# Nanobody designs against a Bacillus cereus group 3D domain-containing protein

The target is a 3D domain-containing protein from the Bacillus cereus group.

Target sequence: SAVKGNSGYKYDAQNFNIIDGTTDGWLKVQTWEGDKWLNMNEENESVEFYVESTAYSVEKSSPSERITAAGIDIGKNPNIKLIAVDPKVIPLRTKVYVDGYGEAIAGDTGGAIKGKKIDVLFPTDKEARQWGRKTVKIRILK

Starting nanobody, numbered sequentially along the chain: QVQLVETGGGLVQPGGSLRLSCTASGFTFSLYAMTWYRQAPGKQRELVAVISTDGGSANYTDSVRGRFTISRDNTKNMVYLQMNSLKPEDTAVYYCNVKGGDSWGQGTQVTVSS

Predicted structure:
């Protein structure tokens, strides 16, 4: 994959790292030209990359696990589109599109969720089992 | 850098109470769930309580439910643990953290002994 440039281009994160971020929509990426800040609030900025994805469920979460790292109560909002992430790769509260899952918020973490790995949330264990473990494309949204 | 400072521990008799405090800095406190963990000698660190960003939801491990109350003050960047009806089994070093965080303070010792 190739880095196509800054504004107006998609970045393929398989060839570079997301190395920092802010809560107001800026991501720092390491490129062959050096480190650059992308304003993901700009309409023509995007970042796409592949992650290993598993799934988990509200149904199988303990009561204490139902308050996520971003402070969201998934017990009260069981249909929320939410993923667990490594916050060093995808900052918490980042909006994303996950192929096969849809638009979601990076709202949780997990001990096994490090690097380019995510865990997608479903209301039920049946849905989570049907998702399985697979490689999916993820796109950072504004 | 995340800094977490726990205070309020001490020696107390069974049935007594303590209030632990945690001062947090180095991150935007109001955007994160906060937790209390404890670690007794020779045991793994275990989650005790978790609180949502606005303090409107809280959950507890079964062994402390009904006896401990987690709370937070987003204006002071503080999280608290009110511990009532203390038992010898509650003896441990208590730590606060952001939920999912890997930076730890020194903790505060709670000893429940007759």
């Amino acid at each position: 994959s190739a880095v196509k440039g800054n504004s107006g281009y998609k970045y393929d994160a398989q060839n570079f790292n997301i190395i920092d971020g802010t809560t107001d929509g800026w991501l720092k990426v390491q490129t062959w030209e050096g480190d650059k800040w992308l304003n993901m609030n700009e309409e023509n900025e995007s970042v796409e990359f592949y992650v290993e994805s598993t799934a988990y469920s509200v149904e199988k979460s303990s009561p204490s696990e139902r308050i996520t790292a971003a402070g969201i109560d998934i017990g009260k909002n069981p249909n929320i589109k939410l993923i667990a992430v490594d916050p060093k790769v995808i900052p918490l509260r980042t909006k994303v599109y996950v192929d096969g899952y849809g638009e979601a918020i990076a709202g949780d973490t997990g001990g096994a969720i490090k690097g380019k790995k995510i865990d997608v949330l479903f209301p039920t264990d049946k849905e989570a089992r049907q998702w399985g473990r697979k490689t999916v494309k993820i796109r950072i949204l504004k | 850098q995340v800094q977490l400072v726990e205070t309020g521990g001490g020696l107390v008799q069974p049935g007594g109470s303590l209030r632990l405090s945690c001062t947090a800095s180095g991150f935007t406190f109001s955007l994160y769930a906060m937790t209390w963990y404890r670690q007794a000698p020779g045991k793994q660190r275990e989650l005790v309580a978790v609180i949502s960003t606005d303090g409107g939801s809280a959950n507890y491990t079964d062994s402390v439910r009904g006896r401990f109350t987690i709370s937070r003050d987003n204006t002071k960047n503080m999280v608290y643990l009110q511990m009532n009806s203390l038992k010898p089994e509650d003896t441990a070093v208590y730590y606060c953290n952001v939920k999912g965080g890997d930076s730890w303070g020194q903790g505060t010792q709670v000893t429940v002994s007759s």

All structures and binding outcomes here are predictions drawn from modelled interfaces, and none has been measured.

## The binder's CDR1 and CDR2

Design 1 changes tyrosine 32 to proline in CDR1, and predicted binding is essentially unchanged. Proline removes an aromatic ring and stiffens the backbone, but neither this design nor the starting nanobody docks reliably, so there are no contacts to compare. The starting sequence remains the parent sequence, the best so far and the basis for the next change.

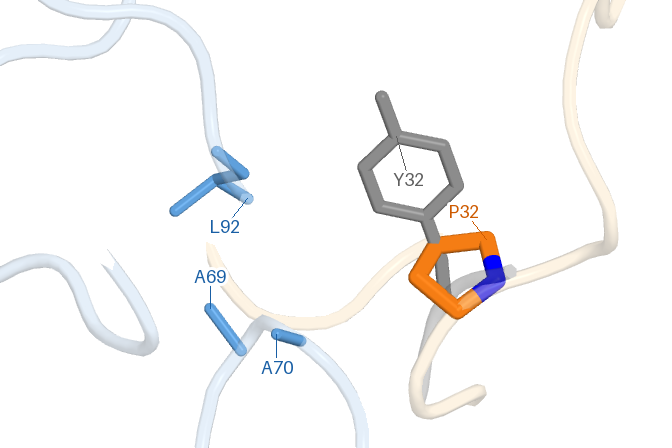
Tyrosine 32 to proline near target Ala69, Ala70 and Leu92, with the old side chain in gray, the new one in orange and target residues in blue. These views use one predicted model apiece and draw its polar contacts as dashes; some don't hold up in repeat predictions, and the text doesn't count them.

Design 2 changes valine 50 to serine in CDR2. The modelled interaction gets weaker. A branched hydrophobic side chain becomes a small polar one, but with the docking still uncertain, no contact explains the decline. Val50 stays.

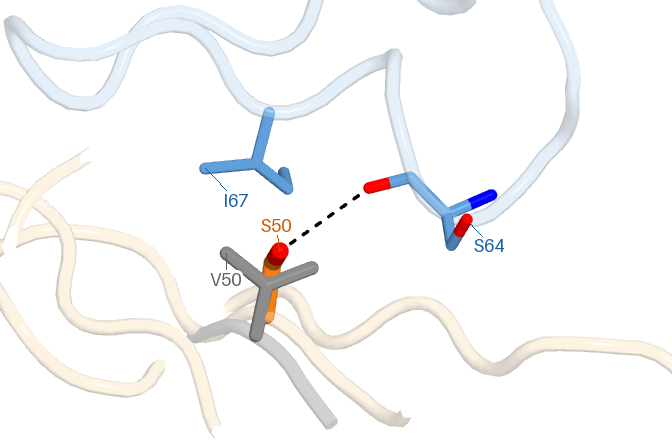
Valine 50 to serine, shown with target Ser64 and Ile67.

Design 3 changes alanine 33 to glycine in CDR1 and asparagine 59 to valine in CDR2, and predicted binding is greatly improved. A well-defined complex now appears. The binder's Gly33 forms a backbone-to-backbone hydrogen bond with target Ala69, while its Val59 rests against target Pro63, in a helix, and Ile67, in the following loop.

Losing the methyl group at 33 may let the backbones approach, and valine suits its nonpolar neighbors. This design alone cannot divide the credit. Both changes enter the parent sequence.

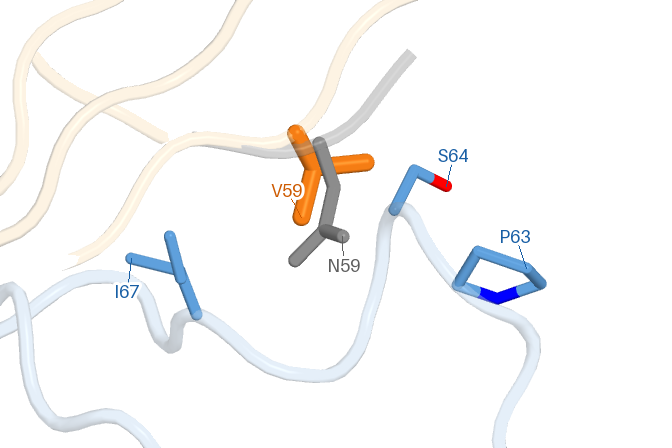
Asparagine 59 to valine, shown with target Pro63, Ser64 and Ile67.

Design 4 changes tyrosine 32 to phenylalanine and, in CDR2, isoleucine 51 to valine. Predicted binding holds about level. Either ring at 32 lies against target Leu92, suggesting that the hydroxyl adds little, and either side chain at 51 only grazes target Ile67. Neither change is kept.

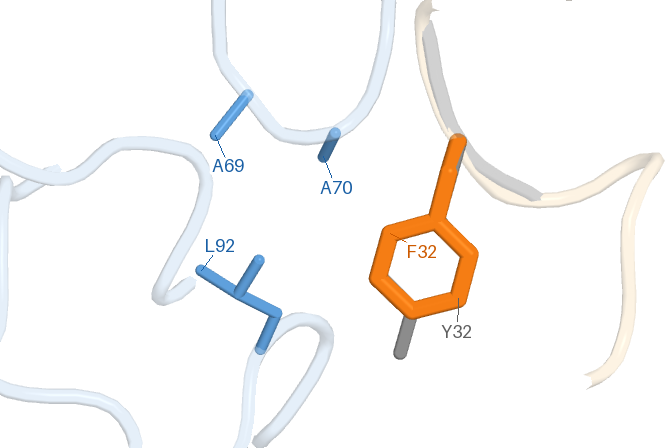
Tyrosine 32 to phenylalanine, shown with target Ala69, Ala70 and Leu92.

## Around the target's Ala69, Asp73 and Arg93

Design 5 changes leucine 31 to isoleucine in CDR1 and serine 57 to tyrosine in CDR2. The modelled interface deteriorates sharply, and the nanobody loses its settled position.

In the parent sequence, Leu31 leans on the target's strand residue Arg93 and hydrogen-bonds to it through the binder backbone. Ser57 sits against target Ile67 and Asp73 and hydrogen-bonds with Asp73 and Lys76. Tyrosine may be too large for that polar niche, or isoleucine's branching near the backbone may fit poorly at 31. The effects cannot be separated, and both changes are dropped.

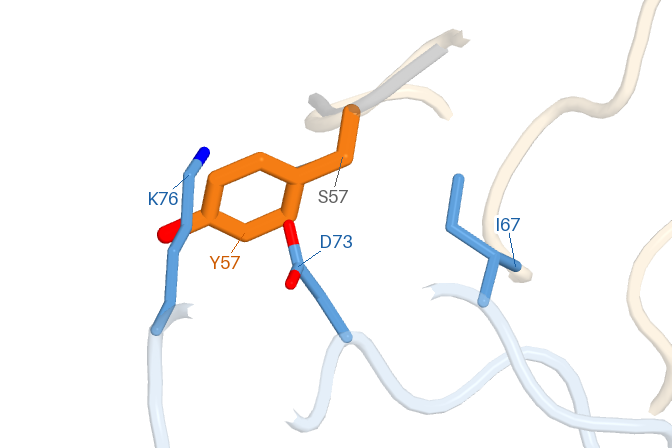
Serine 57 to tyrosine, laid onto the parent's pose with target Ile67, Asp73 and Lys76.

Design 6 changes leucine 31 to aspartate and valine 59 to asparagine. Predicted binding is much weaker, with no dependable docking. Aspartate could in principle pair with target Arg93, but it gives up the nonpolar surface that leucine lays against that residue. Asparagine likewise puts a polar group beside target Pro63 and Ile67. Either loss could contribute, and the parent sequence stands.

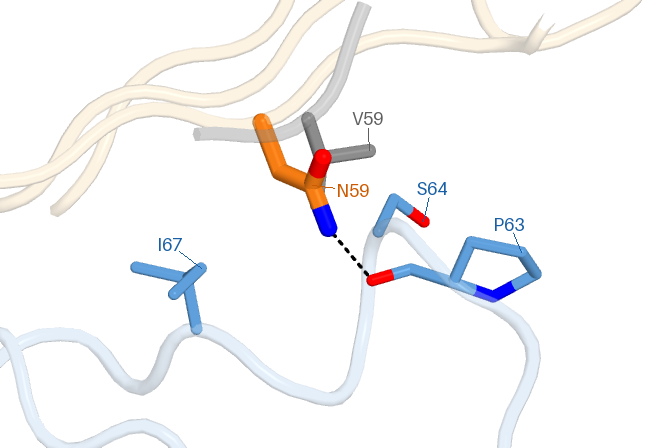
Valine 59 to asparagine, shown with target Pro63, Ser64 and Ile67.

Design 7 changes tyrosine 32 to phenylalanine and glycine 33 to asparagine, a pair predicted to diminish binding greatly. The model no longer places the nanobody with any certainty. Since Phe32 is tolerated in design 4, Asn33 is the likelier cause: a side chain here may crowd the target loop and prevent the backbone bond to Ala69. The pair is discarded.

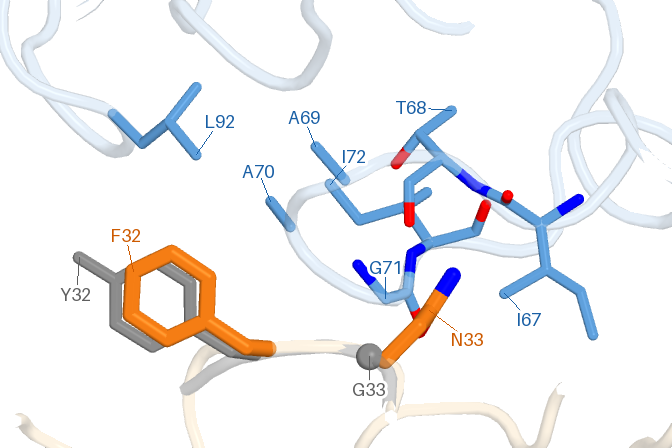
Tyrosine 32 to phenylalanine and glycine 33 to asparagine, laid onto the parent's pose with target residues Ile67 through Ile72 and Leu92.

Design 8 changes tyrosine 32 to phenylalanine and isoleucine 51 to threonine, and predicted binding is reduced. Phe32 still meets target Leu92, and Thr51 still brushes target Ile67, so the contacts offer no explanation. However, this design differs from design 4 only in having threonine rather than valine at 51. The position may need a hydrophobic side chain to support CDR2 itself. Tyr32 and Ile51 remain.

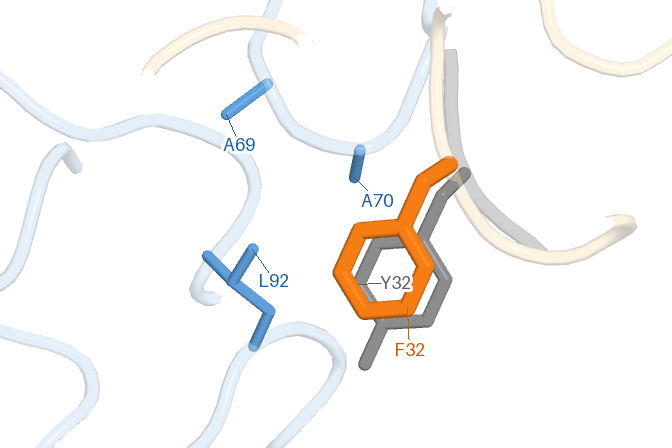
Tyrosine 32 to phenylalanine, shown with target Ala69, Ala70 and Leu92.

Design 9 changes leucine 31 to phenylalanine. The modelled interaction gets much stronger. Phe31 keeps both the backbone hydrogen bond and the close contact with target Arg93, and a flat aromatic ring is a good partner for arginine's long chain and charged tip.

Contacts also appear elsewhere: binder Val50 meets target Ser64, binder Thr53 gains a hydrogen bond to the backbone of target Gly71, and binder Lys99 lies against target Thr68. The ring may therefore help the whole nanobody seat more closely. Phe31 joins the parent sequence.

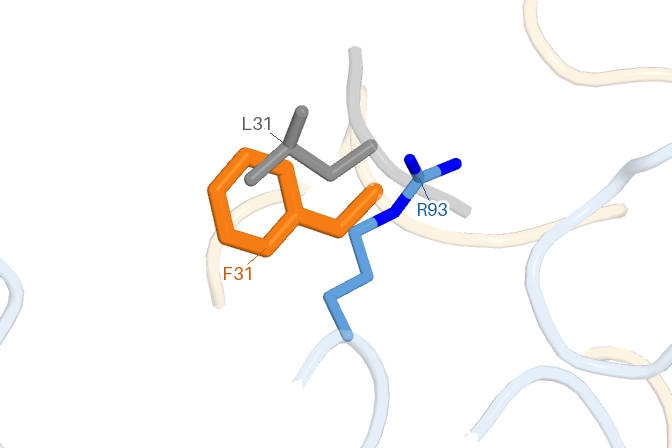
Leucine 31 to phenylalanine, shown with target Arg93.

Design 10 changes phenylalanine 31 to leucine and glycine 33 to tyrosine. Predicted binding falls steeply, and the defined complex disappears. Returning to leucine forfeits the previous gain, yet design 3 docks with Leu31 and differs from this one only at 33. That ties the loss of docking to Tyr33, whose ring probably has no room where the binder backbone meets target Ala69. Neither change is retained.

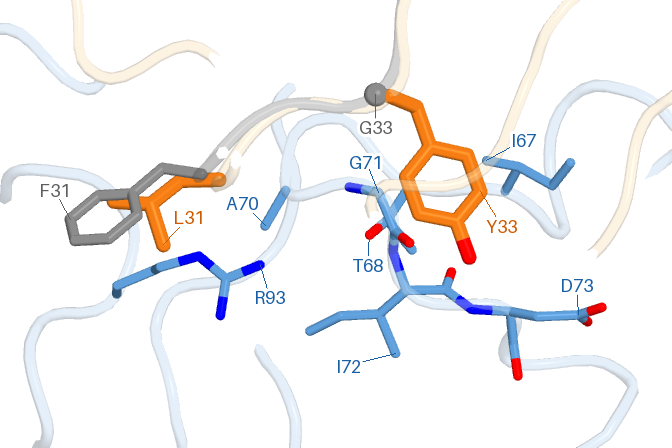
Glycine 33 to tyrosine and phenylalanine 31 to leucine, laid onto the parent's pose with target Ile67, Thr68, Ala70 through Asp73, and Arg93.

## The binder's CDR3 and CDR2

Design 11 changes glycine 100 to histidine in CDR3, and the modelled interface deteriorates. Glycine hardly reaches target Thr109, whereas histidine hydrogen-bonds to it and presses against both Thr109 and Gly110.

Meanwhile, binder Val50 and Val59 lose contact with target Ser64, and binder Thr53 loses a hydrogen bond to the Gly71 backbone. The larger residue may nudge the nanobody out of position, so that a local gain costs more elsewhere. Gly100 stays.

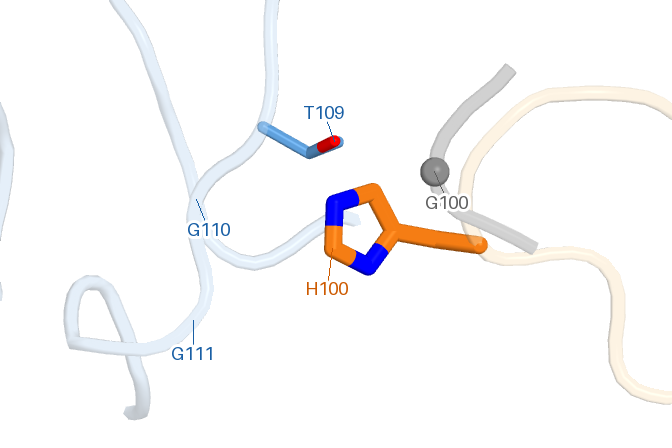
Glycine 100 to histidine, shown with target Thr109, Gly110 and Gly111.

Design 12 changes serine 57 to aspartate. Predicted binding is far weaker. Neutral serine hydrogen-bonds with both target Asp73 and Lys76, while aspartate forms a salt bridge with Lys76 but brings a negative charge close to Asp73. Binder Thr53 also loses its hydrogen bonds with target Gly71, and binder Val50 parts from target Ser64. Repulsion probably outweighs the salt bridge and displaces CDR2, so the parent sequence keeps Ser57.

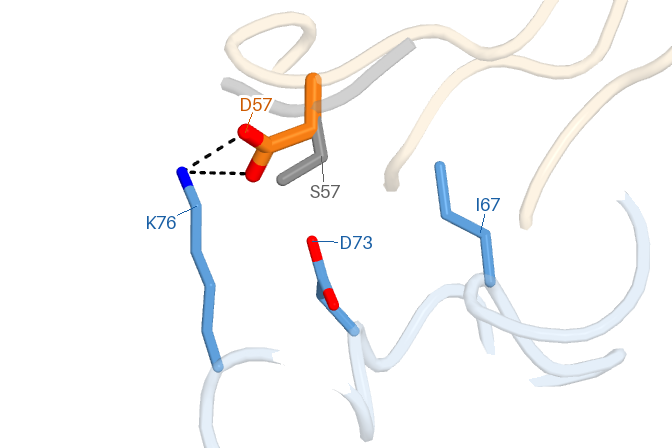
Serine 57 to aspartate, shown with target Ile67, Asp73 and Lys76.

Design 13 changes glycine 33 to tyrosine and, in CDR3, lysine 99 to valine. The modelled interaction weakens greatly, leaving no reliable binding position. In the parent sequence, Lys99 runs along target Thr68 and Ala69 and hydrogen-bonds to the backbone of Ser64 and Ile67. Valine has neither the reach nor the amino group for this. Tyr33 already disrupts docking in design 10, though, so valine's share is unknown. Both changes are set aside.

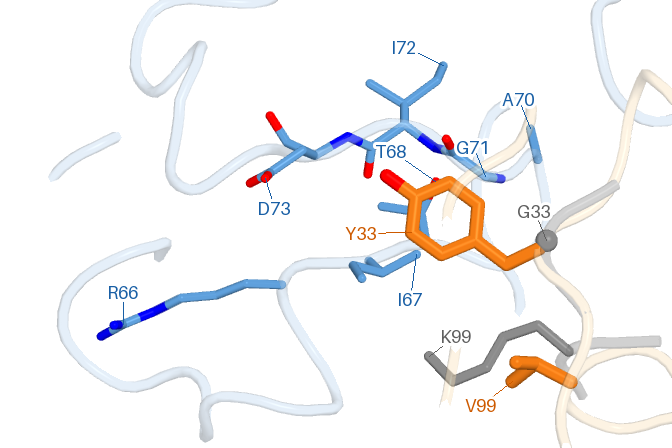
Lysine 99 to valine and glycine 33 to tyrosine, laid onto the parent's pose with target Arg66, Ile67, Thr68 and Ala70 through Asp73.

Design 14 changes valine 59 to asparagine on its own, which is predicted to diminish binding. Valine touches target Pro63, Ser64 and Ile67. Asparagine stays against Pro63 and hydrogen-bonds to its backbone but loses the other neighbors, and binder Thr53 gives up a hydrogen bond to target Gly71.

Nonpolar coverage seems worth more here than the new bond. The comparison supports a contribution from valine in design 3, and Val59 is kept.

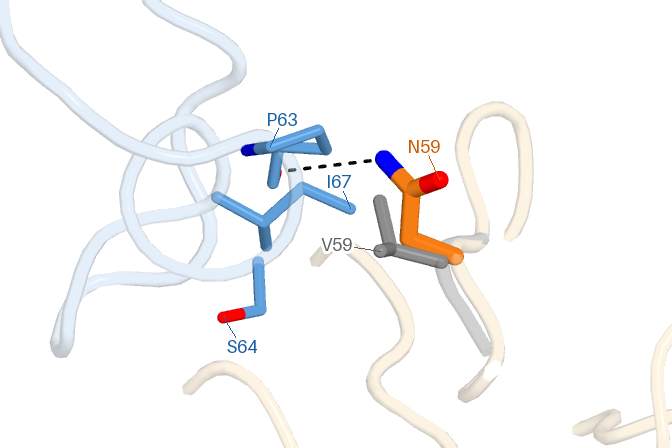
Valine 59 to asparagine, shown with target Pro63, Ser64 and Ile67.

Design 15 changes serine 52 to tyrosine in CDR2 and lysine 99 to leucine. Predicted binding is greatly reduced, and the docking becomes uncertain. The small Ser52 only skims target Ile67 and Gly71, so tyrosine may overfill that space. Leucine cannot reproduce lysine's side-chain hydrogen bonds to the target backbone. Either could be responsible, and neither is carried forward.

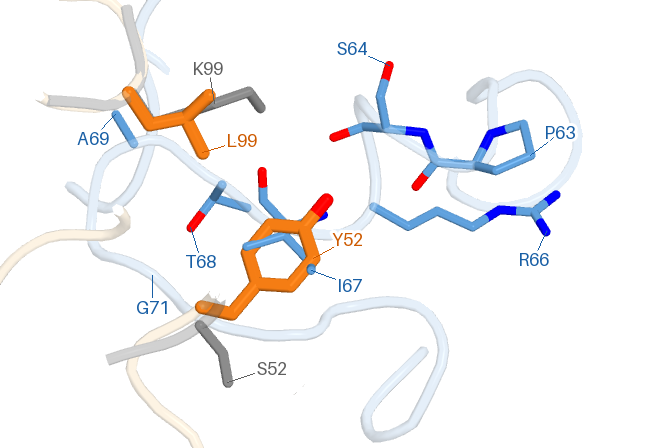
Lysine 99 to leucine and serine 52 to tyrosine, laid onto the parent's pose with target Pro63, Ser64, Arg66 through Ala69, and Gly71.

Design 16 changes threonine 53 to tyrosine in CDR2, and the modelled interface improves. Tyr53 preserves the backbone-to-backbone hydrogen bond with target Gly71 and still lies against that residue. Threonine's additional bond to the Gly71 backbone is lost, as is the contact between binder Ser57 and target Ile67. The broad ring may cover the glycine better, but the contacts do not clearly account for the gain. Tyr53 is adopted.

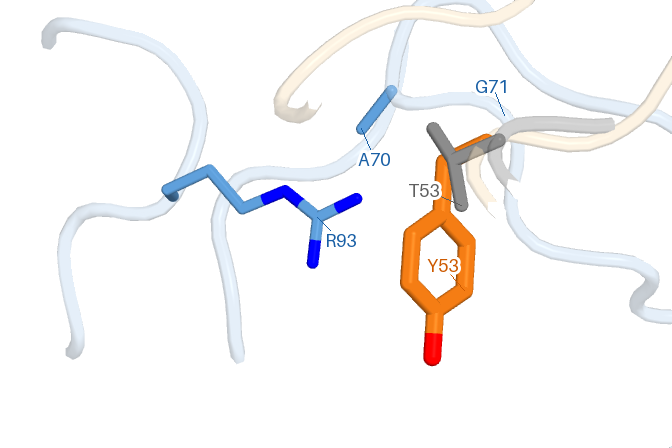
Threonine 53 to tyrosine, shown with target Ala70, Gly71 and Arg93.

## The interface as a whole

Design 16 is the best overall, with a well-defined modelled complex and much stronger predicted binding than the starting nanobody. It differs from the start at Phe31, Gly33, Tyr53 and Val59.

Final sequence: QVQLVETGGGLVQPGGSLRLSCTASGFTFSFYGMTWYRQAPGKQRELVAVISYDGGSAVYTDSVRGRFTISRDNTKNMVYLQMNSLKPEDTAVYYCNVKGGDSWGQGTQVTVSS

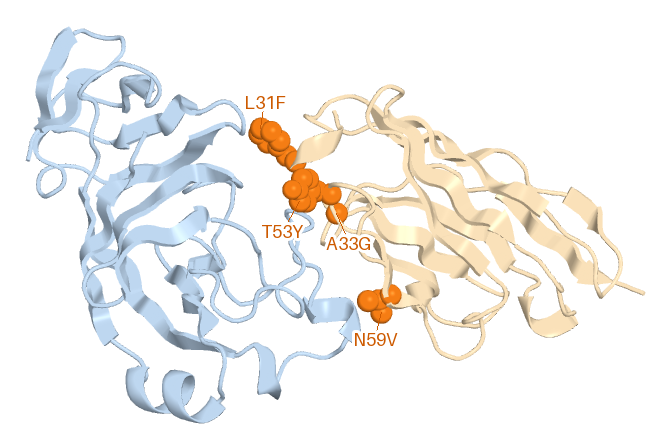
The final complex, with the target in pale blue, the binder in pale orange and side chains that differ from the start as orange spheres.

The predictions favor a binder that fits closely along the target's helix at Pro63 and Ser64 and the loop from Ile67 to Lys76, while also reaching Leu92 and Arg93. In CDR1, they favor phenylalanine at 31 against target Arg93, an aromatic ring at 32 against Leu92, and glycine at 33 for backbone bonding with Ala69.

In CDR2, the preferred residues are valine at 50 and 59 by target Ile67 and the helix, a hydrophobic side chain at 51, and tyrosine at 53 against Gly71. A small, neutral serine at 57 bridges target Asp73 and Lys76, helped by a backbone bond from binder Gly56 to Lys76. In CDR3, Lys99 bonds to the target backbone and appears worth keeping, although it is never changed alone.

The predictions argue against bulk at binder position 33, histidine at 100, a negative charge at 57, and the polar replacements tried at 50, 51 and 59. A new hydrogen bond or salt bridge can leave predicted binding weaker when it comes at the expense of the surrounding fit.